# Reading a minibinder interface, one mutant at a time

A leucine lies midway along an exposed strand of the target, a putative nickel-responsive regulator from Pseudomonadota. A 63-residue minibinder is modelled against the surface around it.

Target sequence: MNSQAPKPPPSSQKVSRISISLPEELLGQFDGMVLARGFESRSQAICDMINQQLNDHRRDLDGGIMAGTINLVYNHAVIGVQKKLHDLQYEYIDEVISTLNVNLTHTNTLSVVLVQGPAVTLKTIADKMITQRGVITGKLLLSSAIMPPLHPLPAQHGSQT

Starting binder: GQRVPASVRINTDLGQFNFEFEIEFDEKYTPGNIDEDIEKVKEVIIAIALYVHREVEKIKAAQ

The predicted pose of the binder on its target:
């Protein structure tokens, strides 16, 4: 019945020191987040963020089925970006459940791509989409929320993998 | 609120379903806060996907 997962007291544990150079604006934004989320120190916030990323990474290596959204803003006036993003969704039709496109401004489209599949595959899809020319921002948000599987068109039935 | 064009494509075993509509945001939308905007629309995309999945299952059960 012993759950001993809390962070050790900072004064008595072995620590390694690192030096990080950050732009002043980024550091100011980080300090604002540290305060807003109620962290007691930068070190506490960084440790929490690192632990969260390590837990996410470990979950990815387990190969479990996850759901998530790939959230993009792209300049739809960039020639080819819409076709490339569309072609990627077909390439990964087993994982891409649906795509919501919202014409936010004259030149920018918000795209929310709902995905389901192995975490490493979802990260691959997101990386391919985010790196397309014309994509301004992009982020994969993984979730353990359960969704019914919505599989691609049956035309893929006879393929061997 | 601001009304913007939107579309949803949903992939299913029975094919792709496409819907075109408008979303009305409650307040003046700015493009600089993508994470907040995604939270506002996330429920919409999930609800549409679940609705279409339910309808596809009904069609499959009737076959």
């Amino acid at each position: 019945m012993n759950s001993q997962a809390p962070k050790p007291p900072p004064s008595s544990q072995k620590v390694s020191r690192i030096s990080i150079s950050l732009p002043e604006e980024l550091l100011g934004q980080f300090d604002g987040m540290v305060l807003a989320r109620g962290f007691e120190s930068r070190s506490q916030a960084i440790c929490d963020m690192i632990n969260q990323q390590l837990n996410d990474h470990r979950r990815d290596l387990d190969g479990g089925i996850m759901a998530g959204t790939i959230n993009l803003v792209y300049n739809h006036a960039v020639i080819g970006v819409q076709k490339k993003l569309h072609d990627l969704q077909y390439e990964y039709i087993d994982e891409v459940i649906s795509t919501l496109n919202v014409n936010l401004t004259h030149t920018n489209t918000l795209s929310v791509v709902l995905v389901q599949g192995p975490a490493v595959t979802l990260k691959t899809i997101a990386d391919k989409m985010i790196t397309q020319r014309g994509v301004i921002t992009g982020k994969l948000l993984l979730s353990s929320a359960i969704m019914p599987p919505l599989h691609p068109l049956p035309a893929q039935h006879g393929s061997q993998t | 609120g601001q009304r913007v064009p939107a579309s949803v494509r949903i992939n299913t075993d029975l094919g792709q379903f496409n819907f075109e509509f408008e979303i009305e945001f409650d307040e003046k939308y700015t493009p600089g806060n993508i994470d907040e905007d995604i939270e506002k629309v996330k429920e919409v995309i999930i609800a549409i996907a679940l609705y279409v999945h339910r309808e596809v299952e009904k069609i499959k059960a009737a076959q």

That leucine is the target's L100. The binder's first strand pairs with the target's strand through backbone hydrogen bonds to I97, T99, N101 and N103, while the binder's helix lies across the neighbouring sheet. All structures and binding effects here are computed estimates, and none has been tested by experiment. Replacements always refer to the binder, and each mutant is compared with the running best, initially the starting design.

## 1. R9S+D13E

Q: Could R9S+D13E weaken the interaction with the target?

A: Unlikely; predicted binding stays similar. S9 gives up the arginine's hydrogen bond to target Q89 but keeps the backbone pairing with target T99, and E13 loses the aspartate's contact with target H151. Elsewhere, the binder's helix gains contacts with target T69 and M147, so the losses may be minor or offset. Neither replacement is kept.

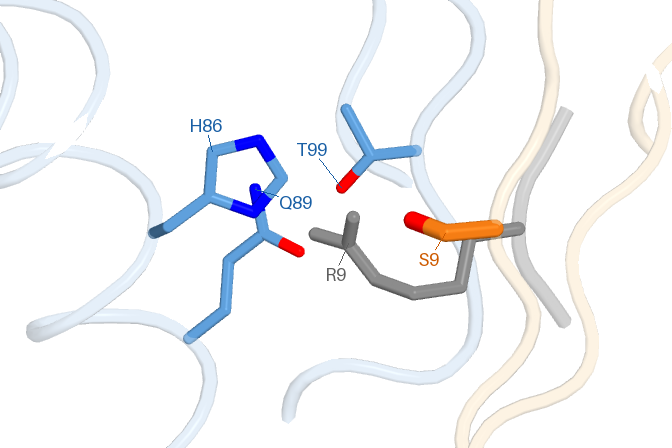
R9S beside target H86, Q89 and T99, with the old side chain gray, the new one orange and the target's residues blue. In every panel, a dashed line is a polar contact in that particular model; the text counts only contacts that most of the models share.

## 2. A6L

Q: Is A6L favourable or unfavourable for binding?

A: Unfavourable, by prediction. A6, on the binder's first strand, rests against target V102, and with leucine there the binder cannot be placed reliably. The space probably suits a methyl group better than a bulky side chain. Alanine stays.

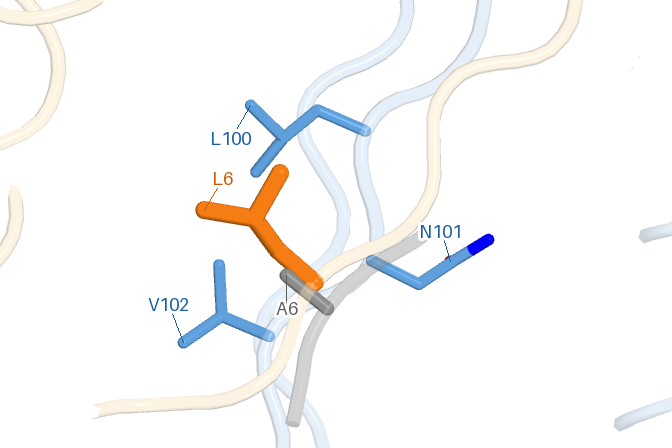
A6L with target L100, N101 and V102.

## 3. S7V

Q: How would S7V change the interaction with the target?

A: It is expected to weaken it. Binder S7 pairs with target N101 through its backbone, and the mutant yields no trustworthy complex. Valine could make the same bond and usually suits strands, so the contacts do not explain this result. Serine stays.

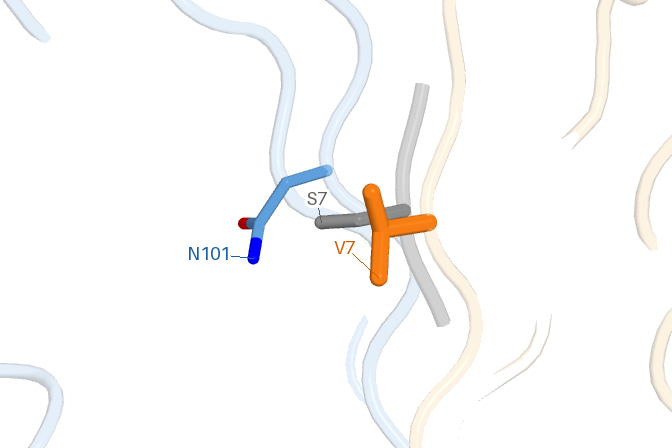
S7V next to target N101.

## 4. Y29V

Q: What's the verdict on Y29V?

A: Neutral, with computed binding about unchanged. Valine in this binder loop touches target L104 as tyrosine does, suggesting that the contact needs no aromatic ring. The helix gains contacts with target T69, V112 and L114 but lets go of V73. The starting design remains the running best.

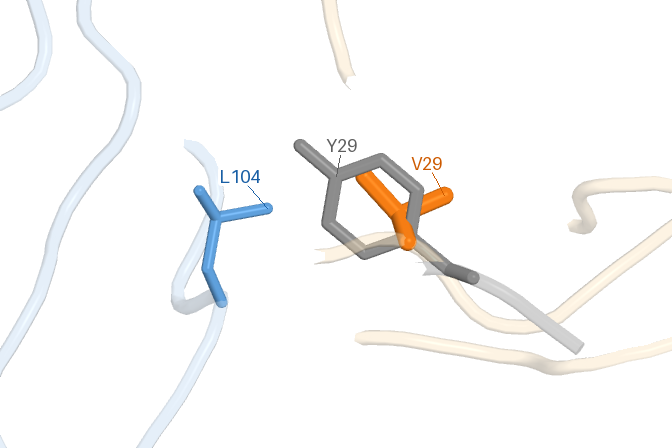
Y29V beside target L104.

## 5. I10V

Q: Relative to the running best, is the I10V mutant a tighter or a looser binder?

A: Tighter, in the model. Binder I10 lies against target S98, whereas the shorter valine only grazes target I97 and S98. Meanwhile, the backbone of binder R9 gains a hydrogen bond to target S98, and binder K42 meets target T69. Trimming the side chain may let the paired strands settle together more comfortably. I10V is carried forward.

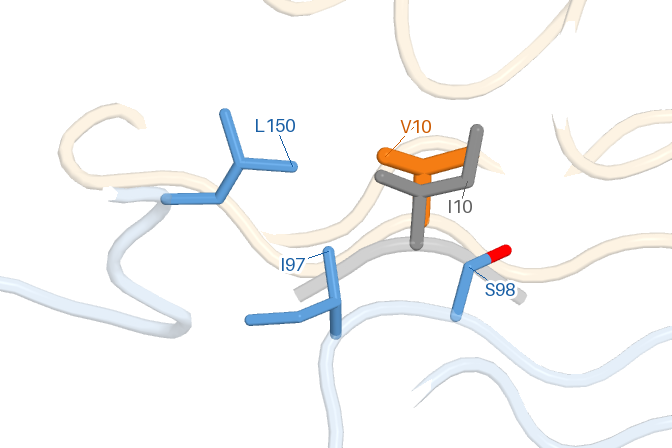
I10V with target I97, S98 and L150.

## 6. T12N

Q: Is the T12N mutant affinity-enhancing, affinity-reducing or neutral?

A: It is predicted to be affinity-reducing. T12, in the loop after the binder's first strand, only brushes target H151, yet with asparagine the docking becomes uncertain. So faint a contact explains little, though threonine may help shape the loop. T12 stays.

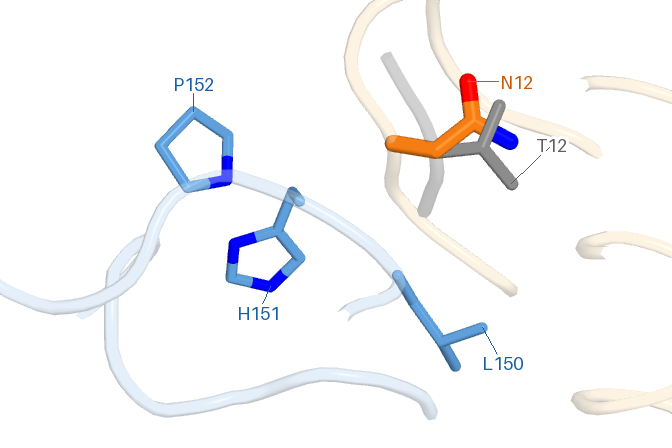
T12N near target L150, H151 and P152.

## 7. V8R+N11T

Q: Could V8R+N11T weaken the interaction with the target?

A: Yes, the prediction is far weaker binding, with no dependable placement. In the running best, V8 touches target L100, while N11 leans on target I93 and hydrogen-bonds to the backbones of target V96 and I97. Arginine would bring charge into a nonpolar patch, and threonine may lack the reach of asparagine's amide. Either or both could be responsible, and neither is kept.

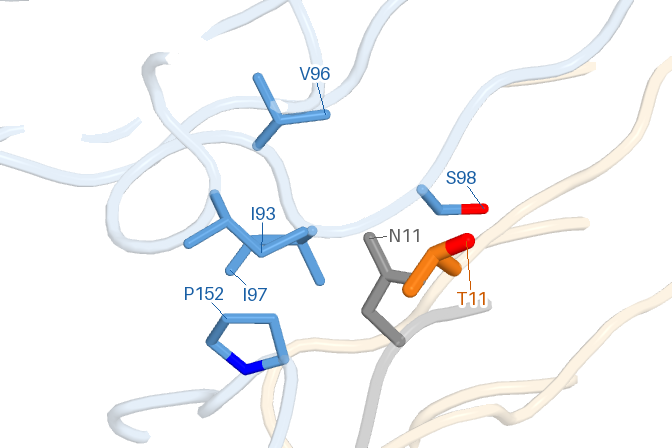
N11T, laid onto the earlier design's pose, with target I93, V96, I97, S98 and P152.

## 8. P5D+R9K

Q: Is P5D+R9K favourable or unfavourable for binding?

A: Neither; it looks neutral in the model. D5 loses proline's packing against target N103, and K9 adds a hydrogen bond to target H86. Both positions keep their backbone bonds to the target strand, which may be why so little changes. The running best stands.

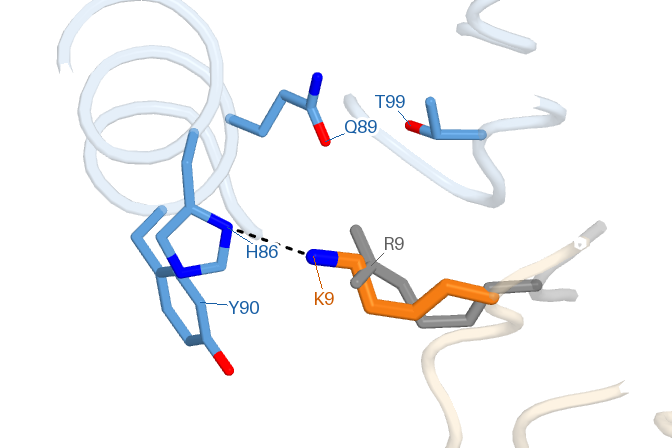
R9K with target H86, Q89, Y90 and T99.

## 9. R9F+I45N

Q: How would R9F+I45N change the interaction with the target?

A: It is predicted to strengthen it. F9 sets its ring against target H86, keeping the backbone pairing with target T99 but losing the bond to S98. On the binder's helix, I45 packs broadly over target S98, T99, L100, V112 and L114. N45 packs only against S98 and L100, but hydrogen-bonds to S98 and the backbone of V112. A polar side chain can suit a largely nonpolar surface when its amide finds partners.

Binder V10 and V41 also gain contacts with target S98 and V102, respectively. The credit cannot be divided between the replacements, and both are carried forward.

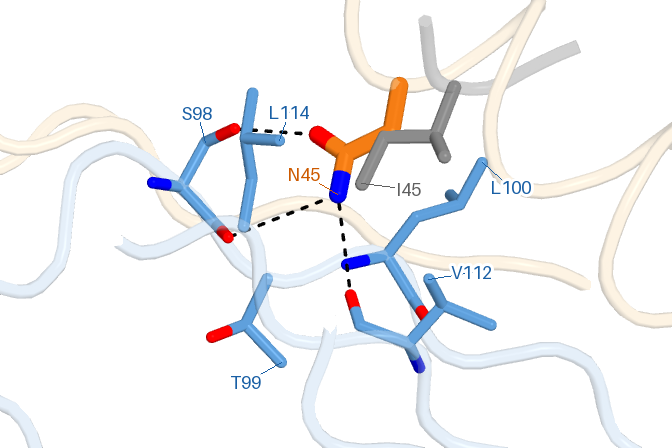
I45N among target S98, T99, L100, V112 and L114.

## 10. A6W+S7H

Q: What's the verdict on A6W+S7H?

A: Strongly unfavourable, with much weaker binding expected. Binder A6 and S7 sit against target V102 and N101, and once both are enlarged no convincing complex emerges. Tryptophan plausibly crowds the strand pairing, in line with A6L, although histidine may contribute. Both are dropped.

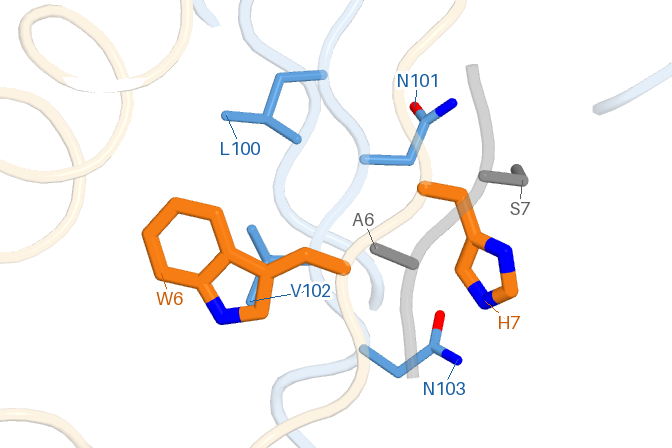
A6W+S7H along target L100, N101, V102 and N103.

## 11. A6F

Q: Relative to the running best, is the A6F mutant a tighter or a looser binder?

A: Far looser, by prediction. A rigid ring replaces the methyl group facing target V102, and the binder's position again becomes uncertain. This time the aromatic replacement comes alone, which supports the inference that position 6 has little spare room. Alanine stays.

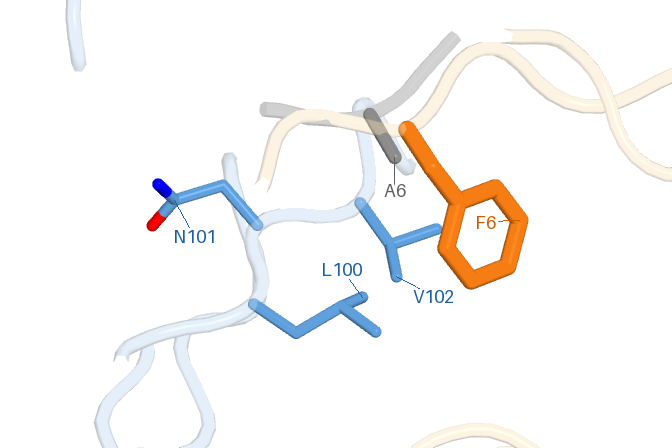
A6F with target L100, N101 and V102.

## 12. V10E+V44L

Q: Is the V10E+V44L mutant affinity-enhancing, affinity-reducing or neutral?

A: Sharply affinity-reducing, as computed. V10 on the binder's strand contacts target S98, and V44 on its helix contacts target L100; the mutant has no reliable bound arrangement. Glutamate may bury a charge, or leucine may overfill the space beside L100, but the pair cannot separate these causes. Both valines stay.

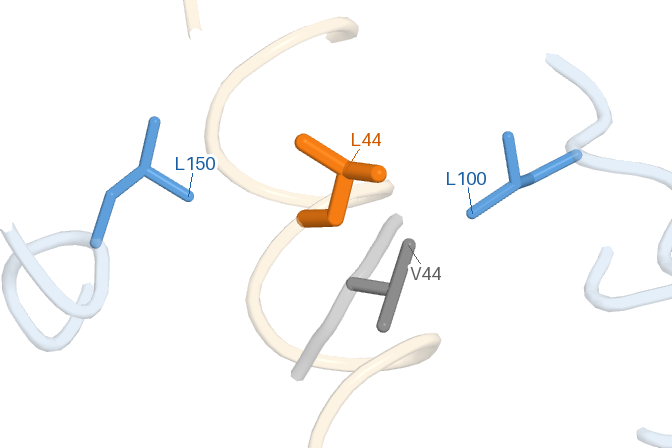
V44L near target L100 and L150.

## 13. N45L+A49F

Q: Could N45L+A49F weaken the interaction with the target?

A: Yes, the model suggests it does. L45 touches target L100 and V112 but cannot make asparagine's side-chain hydrogen bonds. One helical turn along, F49 packs against target I97 and P148, where alanine hardly reaches the target. Binder V41 loses target V102 and V112, and binder K42 loses target T69. The missing bonds, a helix displaced by the ring, or both may be the cause. The pair is set aside.

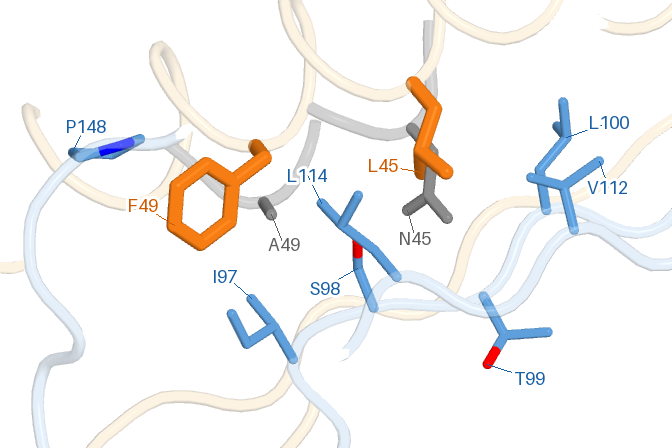
N45L+A49F with target I97, S98, L100, V112 and P148.

## 14. V8I+L50R

Q: Is V8I+L50R favourable or unfavourable for binding?

A: Favourable, with a large predicted gain. I8 keeps valine's contact with target L100 and extends to S98, which binder N45 stops packing against. On the helix, L50 has no lasting target contact, whereas R50 hydrogen-bonds to the backbone of target I146. Isoleucine may fill the interface better while retaining a strand-friendly branched shape, and arginine's length may supply an outer anchor. Neither is tested alone, and both join the running best.

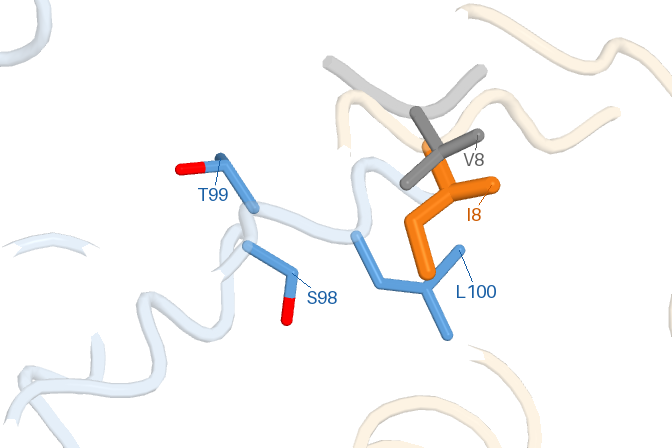
V8I against target S98, T99 and L100.

## 15. P5Y+I34V

Q: How would P5Y+I34V change the interaction with the target?

A: It would weaken it, according to the model. Y5 keeps the backbone bond to target N103 but loses proline's packing there. On the helix, I34 reaches target V73 and L110, while the shorter V34 makes no consistent contact. Since P5D+R9K loses the same proline packing with little effect, suspicion leans toward I34V, though tyrosine could carry its own cost. Neither is kept.

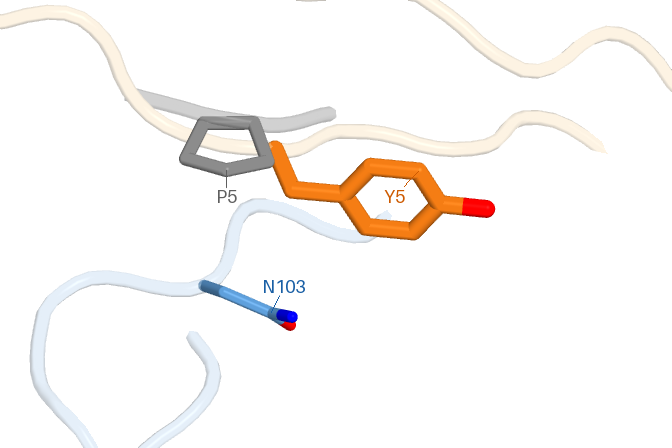
P5Y beside target N103.

## 16. A6M+K42M

Q: What's the verdict on A6M+K42M?

A: Unfavourable, with far weaker predicted binding. M42 touches target T69 as lysine does. M6 reaches target L100 as well as V102, but binder V4 and F25 both lose their hold on V102. Bulk at position 6 may wedge those neighbours away, which fits the earlier mutants there, although K42M could share the blame. The running best stands.

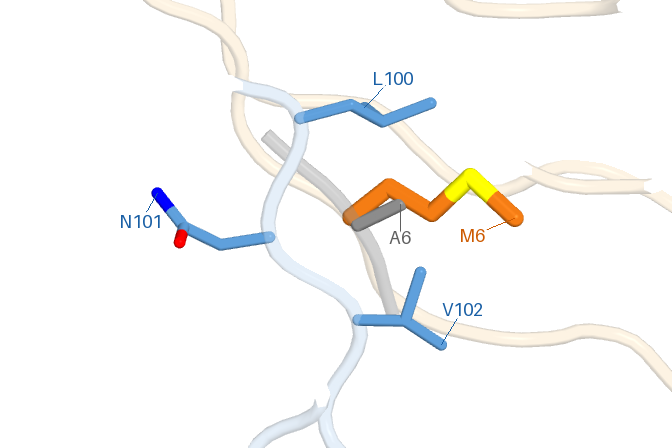
A6M with target L100, N101 and V102.

## 17. D37Y

Q: Relative to the running best, is the D37Y mutant a tighter or a looser binder?

A: Tighter, as modelled. D37 on the binder's helix only skims target L110, whereas tyrosine lies against target L104. An aromatic ring probably covers that leucine better than a short, charged side chain can. Binder Y29 also gains target T105, and packing against target N103 passes from binder P5 to V4. D37Y is carried forward.

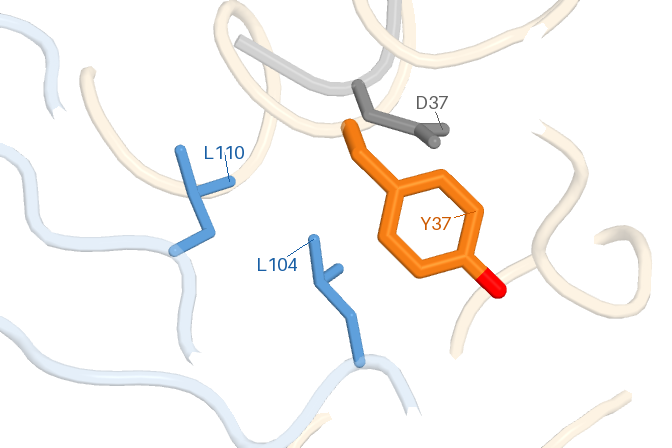
D37Y with target L104 and L110.

## 18. H53N

Q: Is the H53N mutant affinity-enhancing, affinity-reducing or neutral?

A: Neutral, by prediction. H53 on the binder's helix touches target L150 and H151 and hydrogen-bonds to the backbone of L150. Asparagine keeps only the packing against L150, so the other contacts with this target loop seem to add little. Histidine stays.

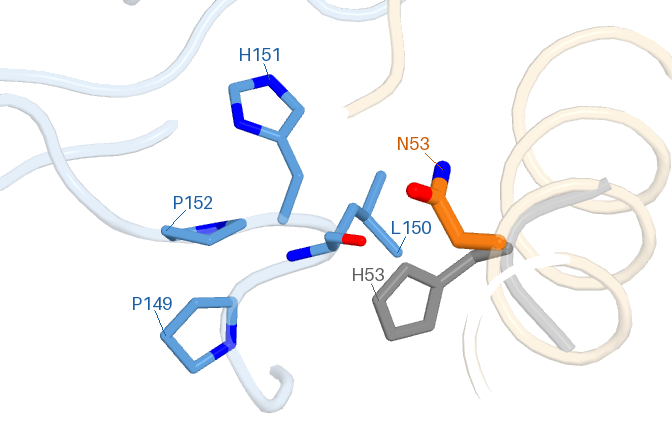
H53N beside target P149, L150, H151 and P152.

## The resulting design and the target's preferences

The best design overall is the mutant from trial 17, which carries V8I+R9F+I10V+D37Y+I45N+L50R relative to the start. Its predicted binding is far better than the starting design's, and its interface is modelled with confidence.

Final binder: GQRVPASIFVNTDLGQFNFEFEIEFDEKYTPGNIDEYIEKVKEVNIAIARYVHREVEKIKAAQ

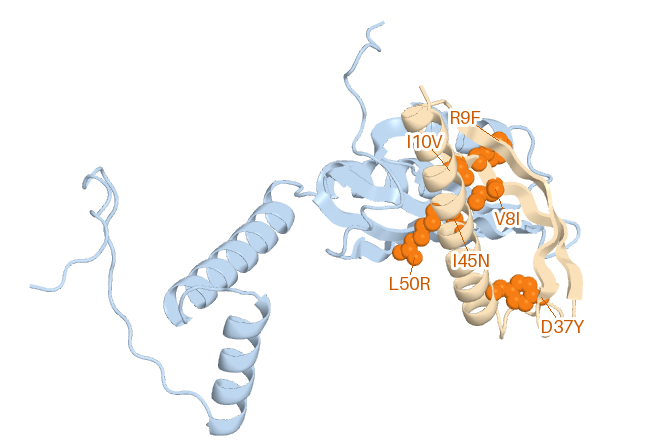
The whole final complex, with the target pale blue, the binder pale orange and the side chains that differ from the start as orange spheres.

The predictions favour a binder strand whose backbone, at positions 5, 7, 9 and 11, pairs with the target from I97 to N103. Its side chains need careful sizing: alanine at 6, serine over valine at 7, a branched nonpolar residue at 8, and valine over isoleucine at 10. Position 9 is more tolerant, with phenylalanine meeting target H86 in the best design. Asparagine at 11 bonds to the target's backbone, and threonine is preferred to asparagine at 12.

Along the helix, the favoured design covers target L100, L110 and V112 with nonpolar residues at 34, 38, 41 and 44, and target L104 with tyrosine at 37. It places polar residues where they can reach partners, with asparagine at 45 and arginine at 50, though each arrives alongside another replacement. Positions 29 and 53 accept the smaller residues tried.

Above all, the predictions argue against bulk at position 6. On the less certain evidence of paired replacements, they also discourage charge at 8 or 10, a shorter side chain at 34, larger ones at 44 or 49, and giving up the amides at 11 and 45.